The target is the bacterial large ribosomal subunit protein uL23.

Target sequence: MKNVHDILIAPVITEKSNALIGEKIYTFRVASHANKPEIADAVEKVFKVKVKSVRTVTVVRKPRRVGVHSGYKPGWKKAYVKLTDDSKTIEFFEGMN

Starting minibinder: HMSFEEFLRLTEELLRENPDLSERLRRQIQRIIRFARENGLSPESLRTLLRFVRVMIEDWENQ

Backbone model:
């Protein structure tokens, strides 16, 4: 990882992720190699917020080859980033659906 | 160093290049622009937001 802006790839904005905003949890697609400290640092620096915790989930894409299912490399990584209670919010996630 | 004006120009170019985006995606991109306008973001943060817009459009195109 050479740069904080290489960690965060895209926001995840869905009905499910919007429901988490009330708990100050924001959802991002992140670099597949990013670890939790790197993700927290990136979010804090880019958005000027305070991160309390990070959870990650690897989203596995189904392989194109028929009949072979193995431990494929993850297609992308999703991060659930919870802010501290005294942190400001990330406003562009907070929208009407 | 990217300024807000350069970020806006590039983002508007992406919108122009993709005239058939869904209204939902257009609104989400406009909210990113508003966030960038209102928060005095560093050049690196603006580059991150531009990547967000680019990836969001690419993901929409591939669905």
């Amino acid at each position: 990882m050479k740069n904080v802006h290489d960690i965060l790839i895209a926001p995840v904005i869905t009905e499910k992720s919007n429901a988490l905003i009330g708990e100050k949890i924001y959802t991002f697609r992140v670099a597949s190699h990013a670890n939790k400290p790197e993700i927290a640092d990136a979010v804090e620096k880019v958005f000027k917020v305070k991160v309390k915790s990070v959870r990650t989930v690897t989203v596995v894409r189904k392989p194109r080859r028929v009949g072979v299912h193995s431990g494929y490399k993850p297609g992308w990584k999703k991060a659930y980033v919870k802010l501290t209670d005294d942190s400001k919010t990330i406003e562009f996630f907070e929208g009407m659906n | 160093h990217m300024s807000f004006e350069e970020f806006l120009r590039l983002t508007e170019e992406l919108l122009r290049e993709n005239p058939d985006l869904s209204e939902r995606l257009r609104r989400q991109i406009q909210r990113i622009i508003r966030f960038a306008r209102e928060n005095g973001l560093s050049p690196e943060s603006l580059r991150t937001l531009l990547r967000f817009v680019r990836v969001m459009i690419e993901d929409w195109e591939n669905q």

All structures and binding outcomes here are computed predictions, so experiments could show something different.

## Variant 1

S45->Y/L49->E ranks far lower than the starting design, which remains the baseline. Both edits are in binder helix 3. Y45 keeps the serine's contact with target V46 and adds H5, while E49 puts a carboxylate at the edge of the target's nonpolar V46, F47 and F92, where leucine grazed F47. An unpaired charge there is the likelier problem, but the edits aren't tested separately.

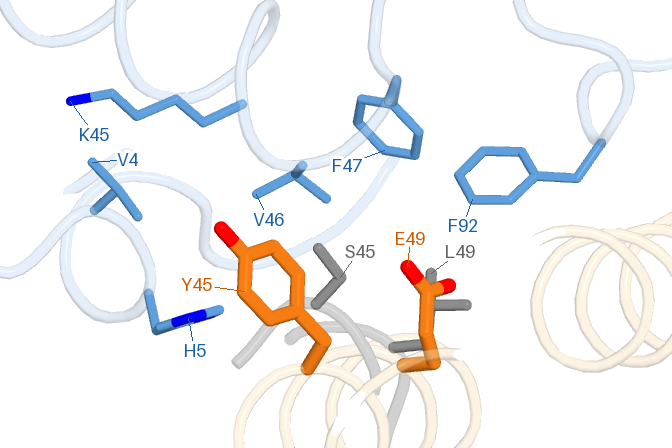
S45->Y/L49->E near target H5, V46, F47 and F92, with old side chains gray, new ones orange and target residues blue. Dashes in these pictures mark polar contacts in a single prediction; some don't hold up in repeat predictions, and the text doesn't count them.

## Variant 2

T48->V ranks higher and becomes the baseline. This helix 3 threonine rests against target V46, and valine keeps that contact while also meeting H5. The two side chains are nearly the same shape, so the gain probably comes from offering a methyl instead of a hydroxyl to a nonpolar neighbor.

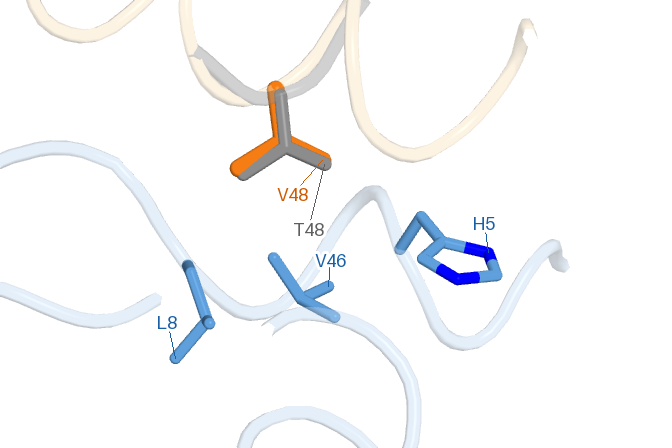
T48->V beside target H5, L8 and V46.

## Variant 3

With L49->F, the design ranks lower. In the current baseline, this helix 3 leucine sits against target F47 and F92. Phenylalanine touches those and V46 too, so the contacts alone don't explain the drop. The rigid ring may fit the space less comfortably.

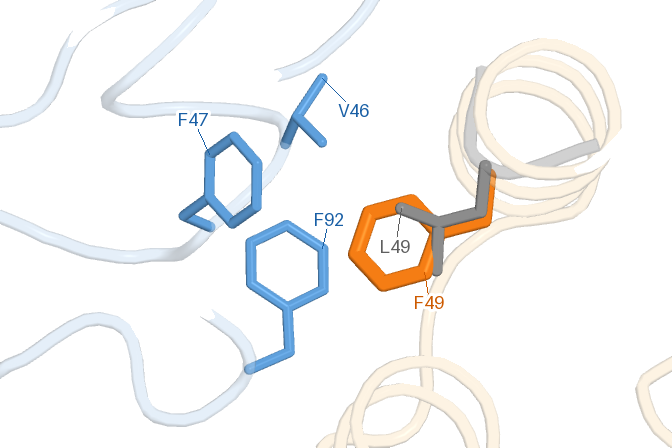
L49->F with target V46, F47 and F92.

## Variant 4

R31->F, in binder helix 2, ranks lower. Either side chain lies against target F92, so the ring finds no new partner, although binder R51 picks up target I9. With the target's acidic E91 and E94 nearby, giving up a charged hydrogen-bond donor may cost more than the ring returns.

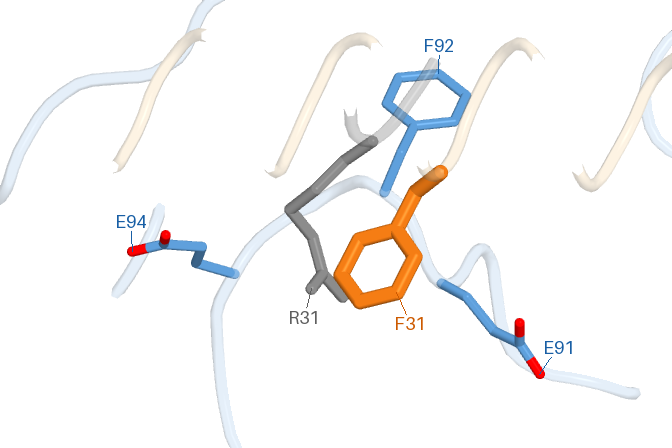
R31->F near target E91, F92 and E94.

## Variant 5

The F35->Y variant ranks higher, and the edit is carried forward. The helix 2 ring keeps target F47 and F92 and now reaches E91. Elsewhere, binder Q28 meets target M96, and binder S45 hydrogen-bonds to the backbone of target V46. Tyrosine plausibly suits this boundary between aromatic and polar surface.

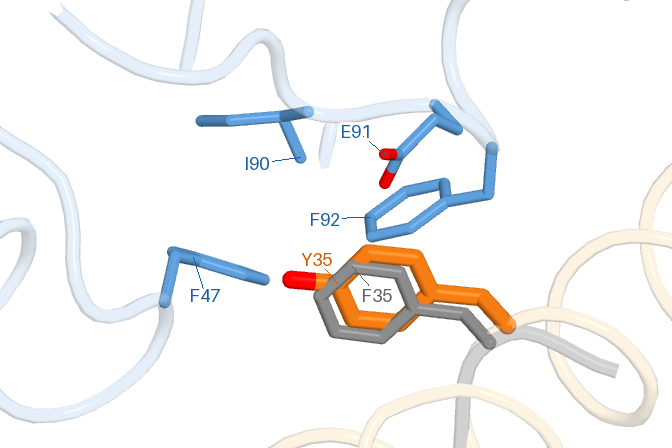
F35->Y among target F47, I90, E91 and F92.

## Variant 6

R24->H/R31->Y ranks higher, so both helix 2 edits join the baseline. H24 touches target N97, as the arginine did. R31, in this baseline, hydrogen-bonds to the backbone of target E94; Y31 instead bonds to the backbone of E91 and F92 and lies along F92, G95 and M96. Binder I32 and M56 also gain target M96, while binder Y35 and L49 lose target F47.

Tyrosine offers a ring plus the donor that phenylalanine lacks, which could explain the gain, but this variant can't divide the credit between its edits.

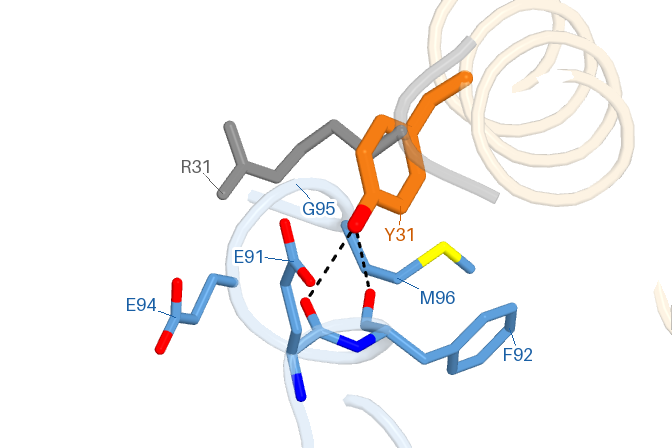
R31->Y with target E91, F92, E94, G95 and M96.

## Variant 7

R51->Y ranks about level with the baseline and isn't kept. The helix 3 arginine forms a salt bridge with target D6, hydrogen-bonds to the backbone of H5 and L8, and touches I9. Tyrosine only leans on H5, while binder V48 gains target V4. The contacts don't explain why losing that polar network costs so little.

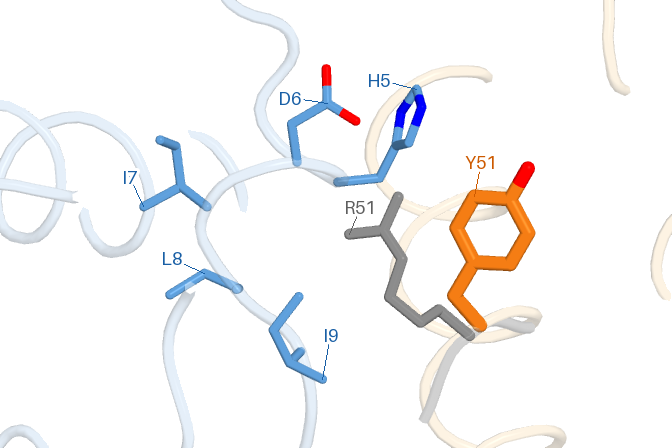
R51->Y alongside target residues H5 through I9.

## Variant 8

After F52->D, the design ranks far lower. In the baseline, this helix 3 ring nestles among target L8, I9, A10, P11, F28 and F92. With aspartate, the binder can't be placed reliably, so there are no new contacts to compare. A short, charged side chain would presumably leave this hydrophobic pocket unfilled and be costly to bury.

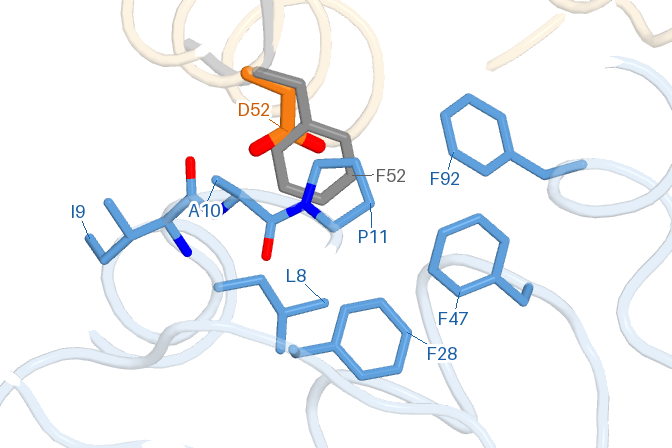
F52->D laid onto the baseline's pose, with target L8 through P11, F28, F47 and F92.

## Variant 9

R51->W ranks lower. Tryptophan retains target I9 but loses the arginine's D6 salt bridge and backbone hydrogen bonds. Binder E44 gains a backbone hydrogen bond to target V4 and a salt bridge with K45, without rescuing the design. Since tyrosine loses the same polar network and holds level, the indole's size or shape may be what hurts.

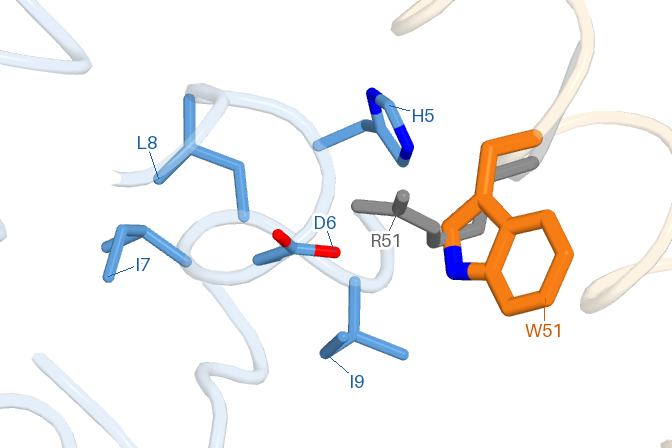
R51->W next to target H5, D6, I7, L8 and I9.

## Variant 10

Together, E44->Y/D59->K rank far lower. Near the start of helix 3, E44 touches target H5, whereas Y44 spreads over V4, H5, K45 and V46 and bonds to the V4 backbone. At the other end, K59 loses the aspartate's salt bridge with target R29 and finds no lasting partner. Binder Y31 also loses its backbone hydrogen bonds. Placing a positive charge near R29 is a reasonable suspect, though either edit could contribute.

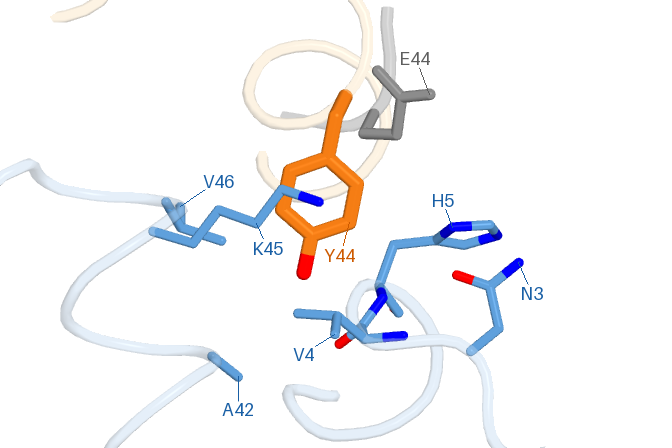
E44->Y near target V4, H5, K45 and V46.

## Variant 11

On its own, D59->A ranks lower. Alanine can't replace the salt bridge to target R29 and makes no persistent contact. Helix 2 contacts shift as well, including the loss of binder Q28's hydrogen bond to the target M96 backbone. This suggests that the acid is useful in itself, even when no repelling charge replaces it.

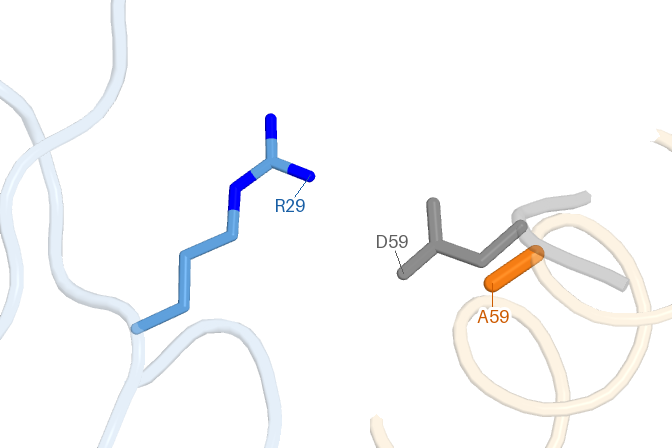
D59->A and target R29.

## Variant 12

Q28->G/E44->I ranks far lower than the baseline. Q28 in helix 2 rests on target M96 and bonds to its backbone, whereas glycine hardly reaches it. I44 trades the glutamate's contact with target H5 for V4. Glycine removes a hydrogen bond and tends to destabilize helices, so it may be the larger liability, but its effect isn't isolated.

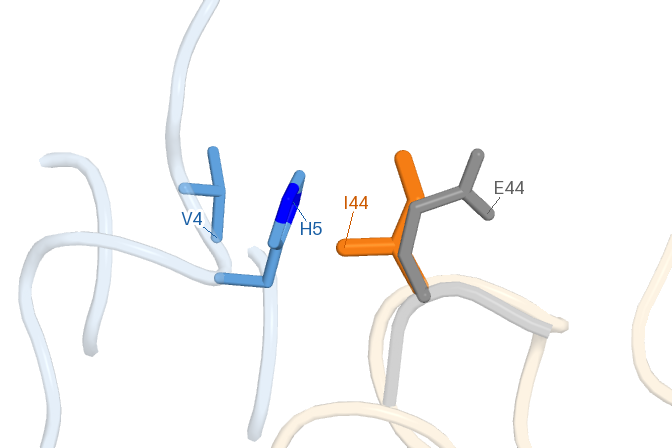
E44->I beside target V4 and H5.

## Variant 13

The design with H24->M ranks lower. Methionine contacts target M96 in place of N97, and binder Q28 and Y31 lose their hydrogen bonds to the target backbone. Histidine may help hold the target's C-terminal tail in an arrangement that suits those residues.

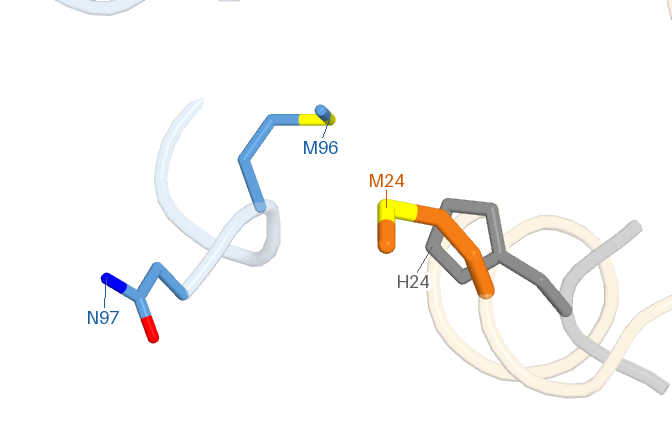
H24->M with target M96 and N97.

## Variant 14

I32->S ranks lower. The helix 2 isoleucine fits against target F92 and M96, which serine only brushes, and binder M56 loses target P11. A small polar side chain probably leaves these greasy residues poorly covered.

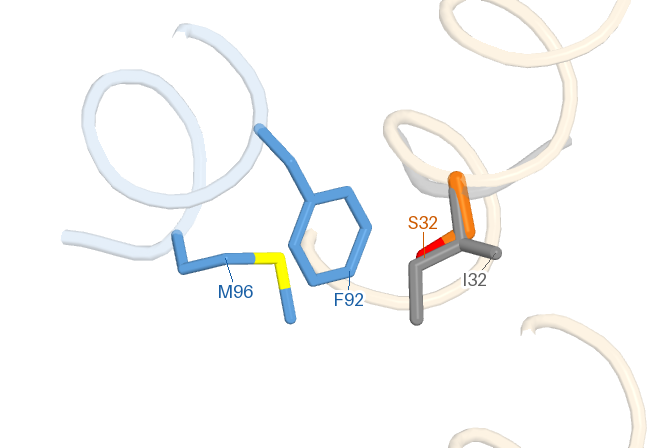
I32->S near target F92 and M96.

## Variant 15

With Y31->A, the design ranks far lower. Alanine still touches target F92 but gives up the tyrosine's backbone hydrogen bonds and its contacts with G95 and M96. Binder H24, Q28 and I32 also lose interactions with the tail. This single edit supports the idea that Y31 organizes that side of the interface.

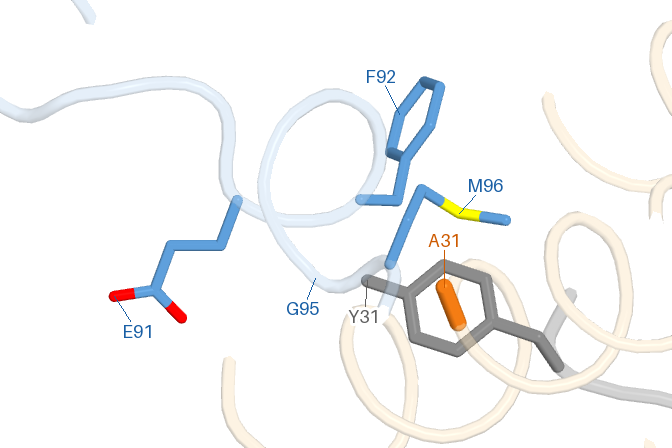
Y31->A among target E91, F92, G95 and M96.

## Variant 16

S45->T leaves the ranking essentially unchanged, and serine stays. From helix 3, serine only skims target K45 and V46, and threonine only skims V46. The added methyl seems to have little to gain or disturb at this peripheral site.

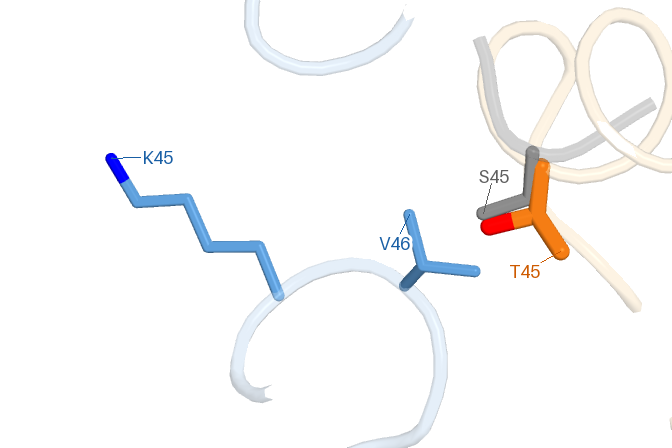
S45->T beside target K45 and V46.

## Variant 17

Y35->I ranks far lower. Isoleucine keeps target E91 but loses F92, and binder Y31 loses its hydrogen bond to the F92 backbone. Both phenylalanine and tyrosine reach F92 from here, so an aromatic ring's length and flat face appear to matter more than hydrophobicity alone.

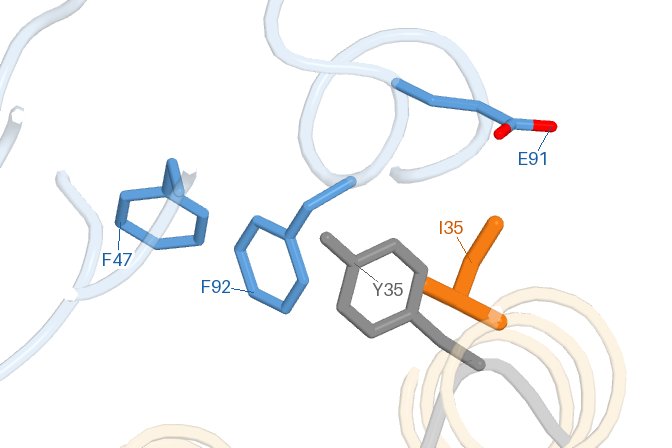
Y35->I with target F47, E91 and F92.

## The resulting design

The best design is variant 6, which carries R24->H/R31->Y/F35->Y/T48->V. It ranks far higher than the start, and its interface is predicted with confidence.

Final sequence: HMSFEEFLRLTEELLRENPDLSEHLRRQIQYIIRYARENGLSPESLRVLLRFVRVMIEDWENQ

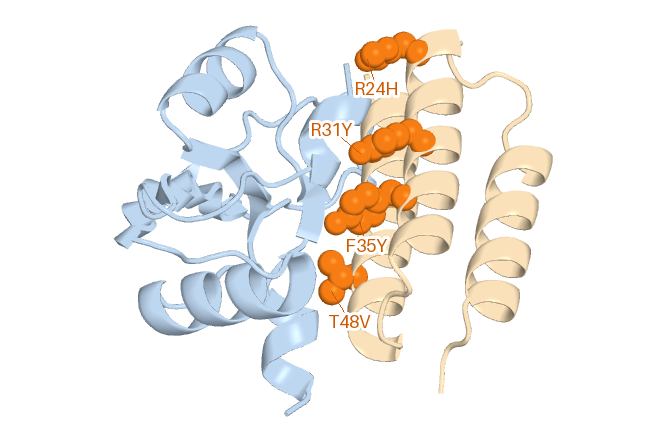
The whole final complex, with the target pale blue, the binder pale orange and side chains that differ from the start as orange spheres.

## What this target wants

On binder helix 3, the predictions favor F52 as a hydrophobic anchor in the pocket formed by target L8 through P11, F28 and F92. Nearby, they prefer valine to threonine at binder position 48 and leucine to phenylalanine at 49, with an acid at 59 to pair with target R29. Binder position 51 accepts arginine or tyrosine, and 45 accepts serine or threonine.

On helix 2, they favor side chains that engage target E91 through N97. That means tyrosines at binder positions 31 and 35, a nonpolar side chain such as isoleucine at 32, histidine over methionine at 24 and, less certainly, a hydrogen-bonding glutamine at 28.

The predictions argue against a charge at binder position 52, tryptophan at 51, small residues at 31 or 32, and losing the ring at 35. Glutamate at 49, lysine at 59 and glycine at 28 are also suspect, though each appears only in a paired edit. Touching more of the target isn't enough on its own: the favored side chains match the shape and polarity of the surface they meet.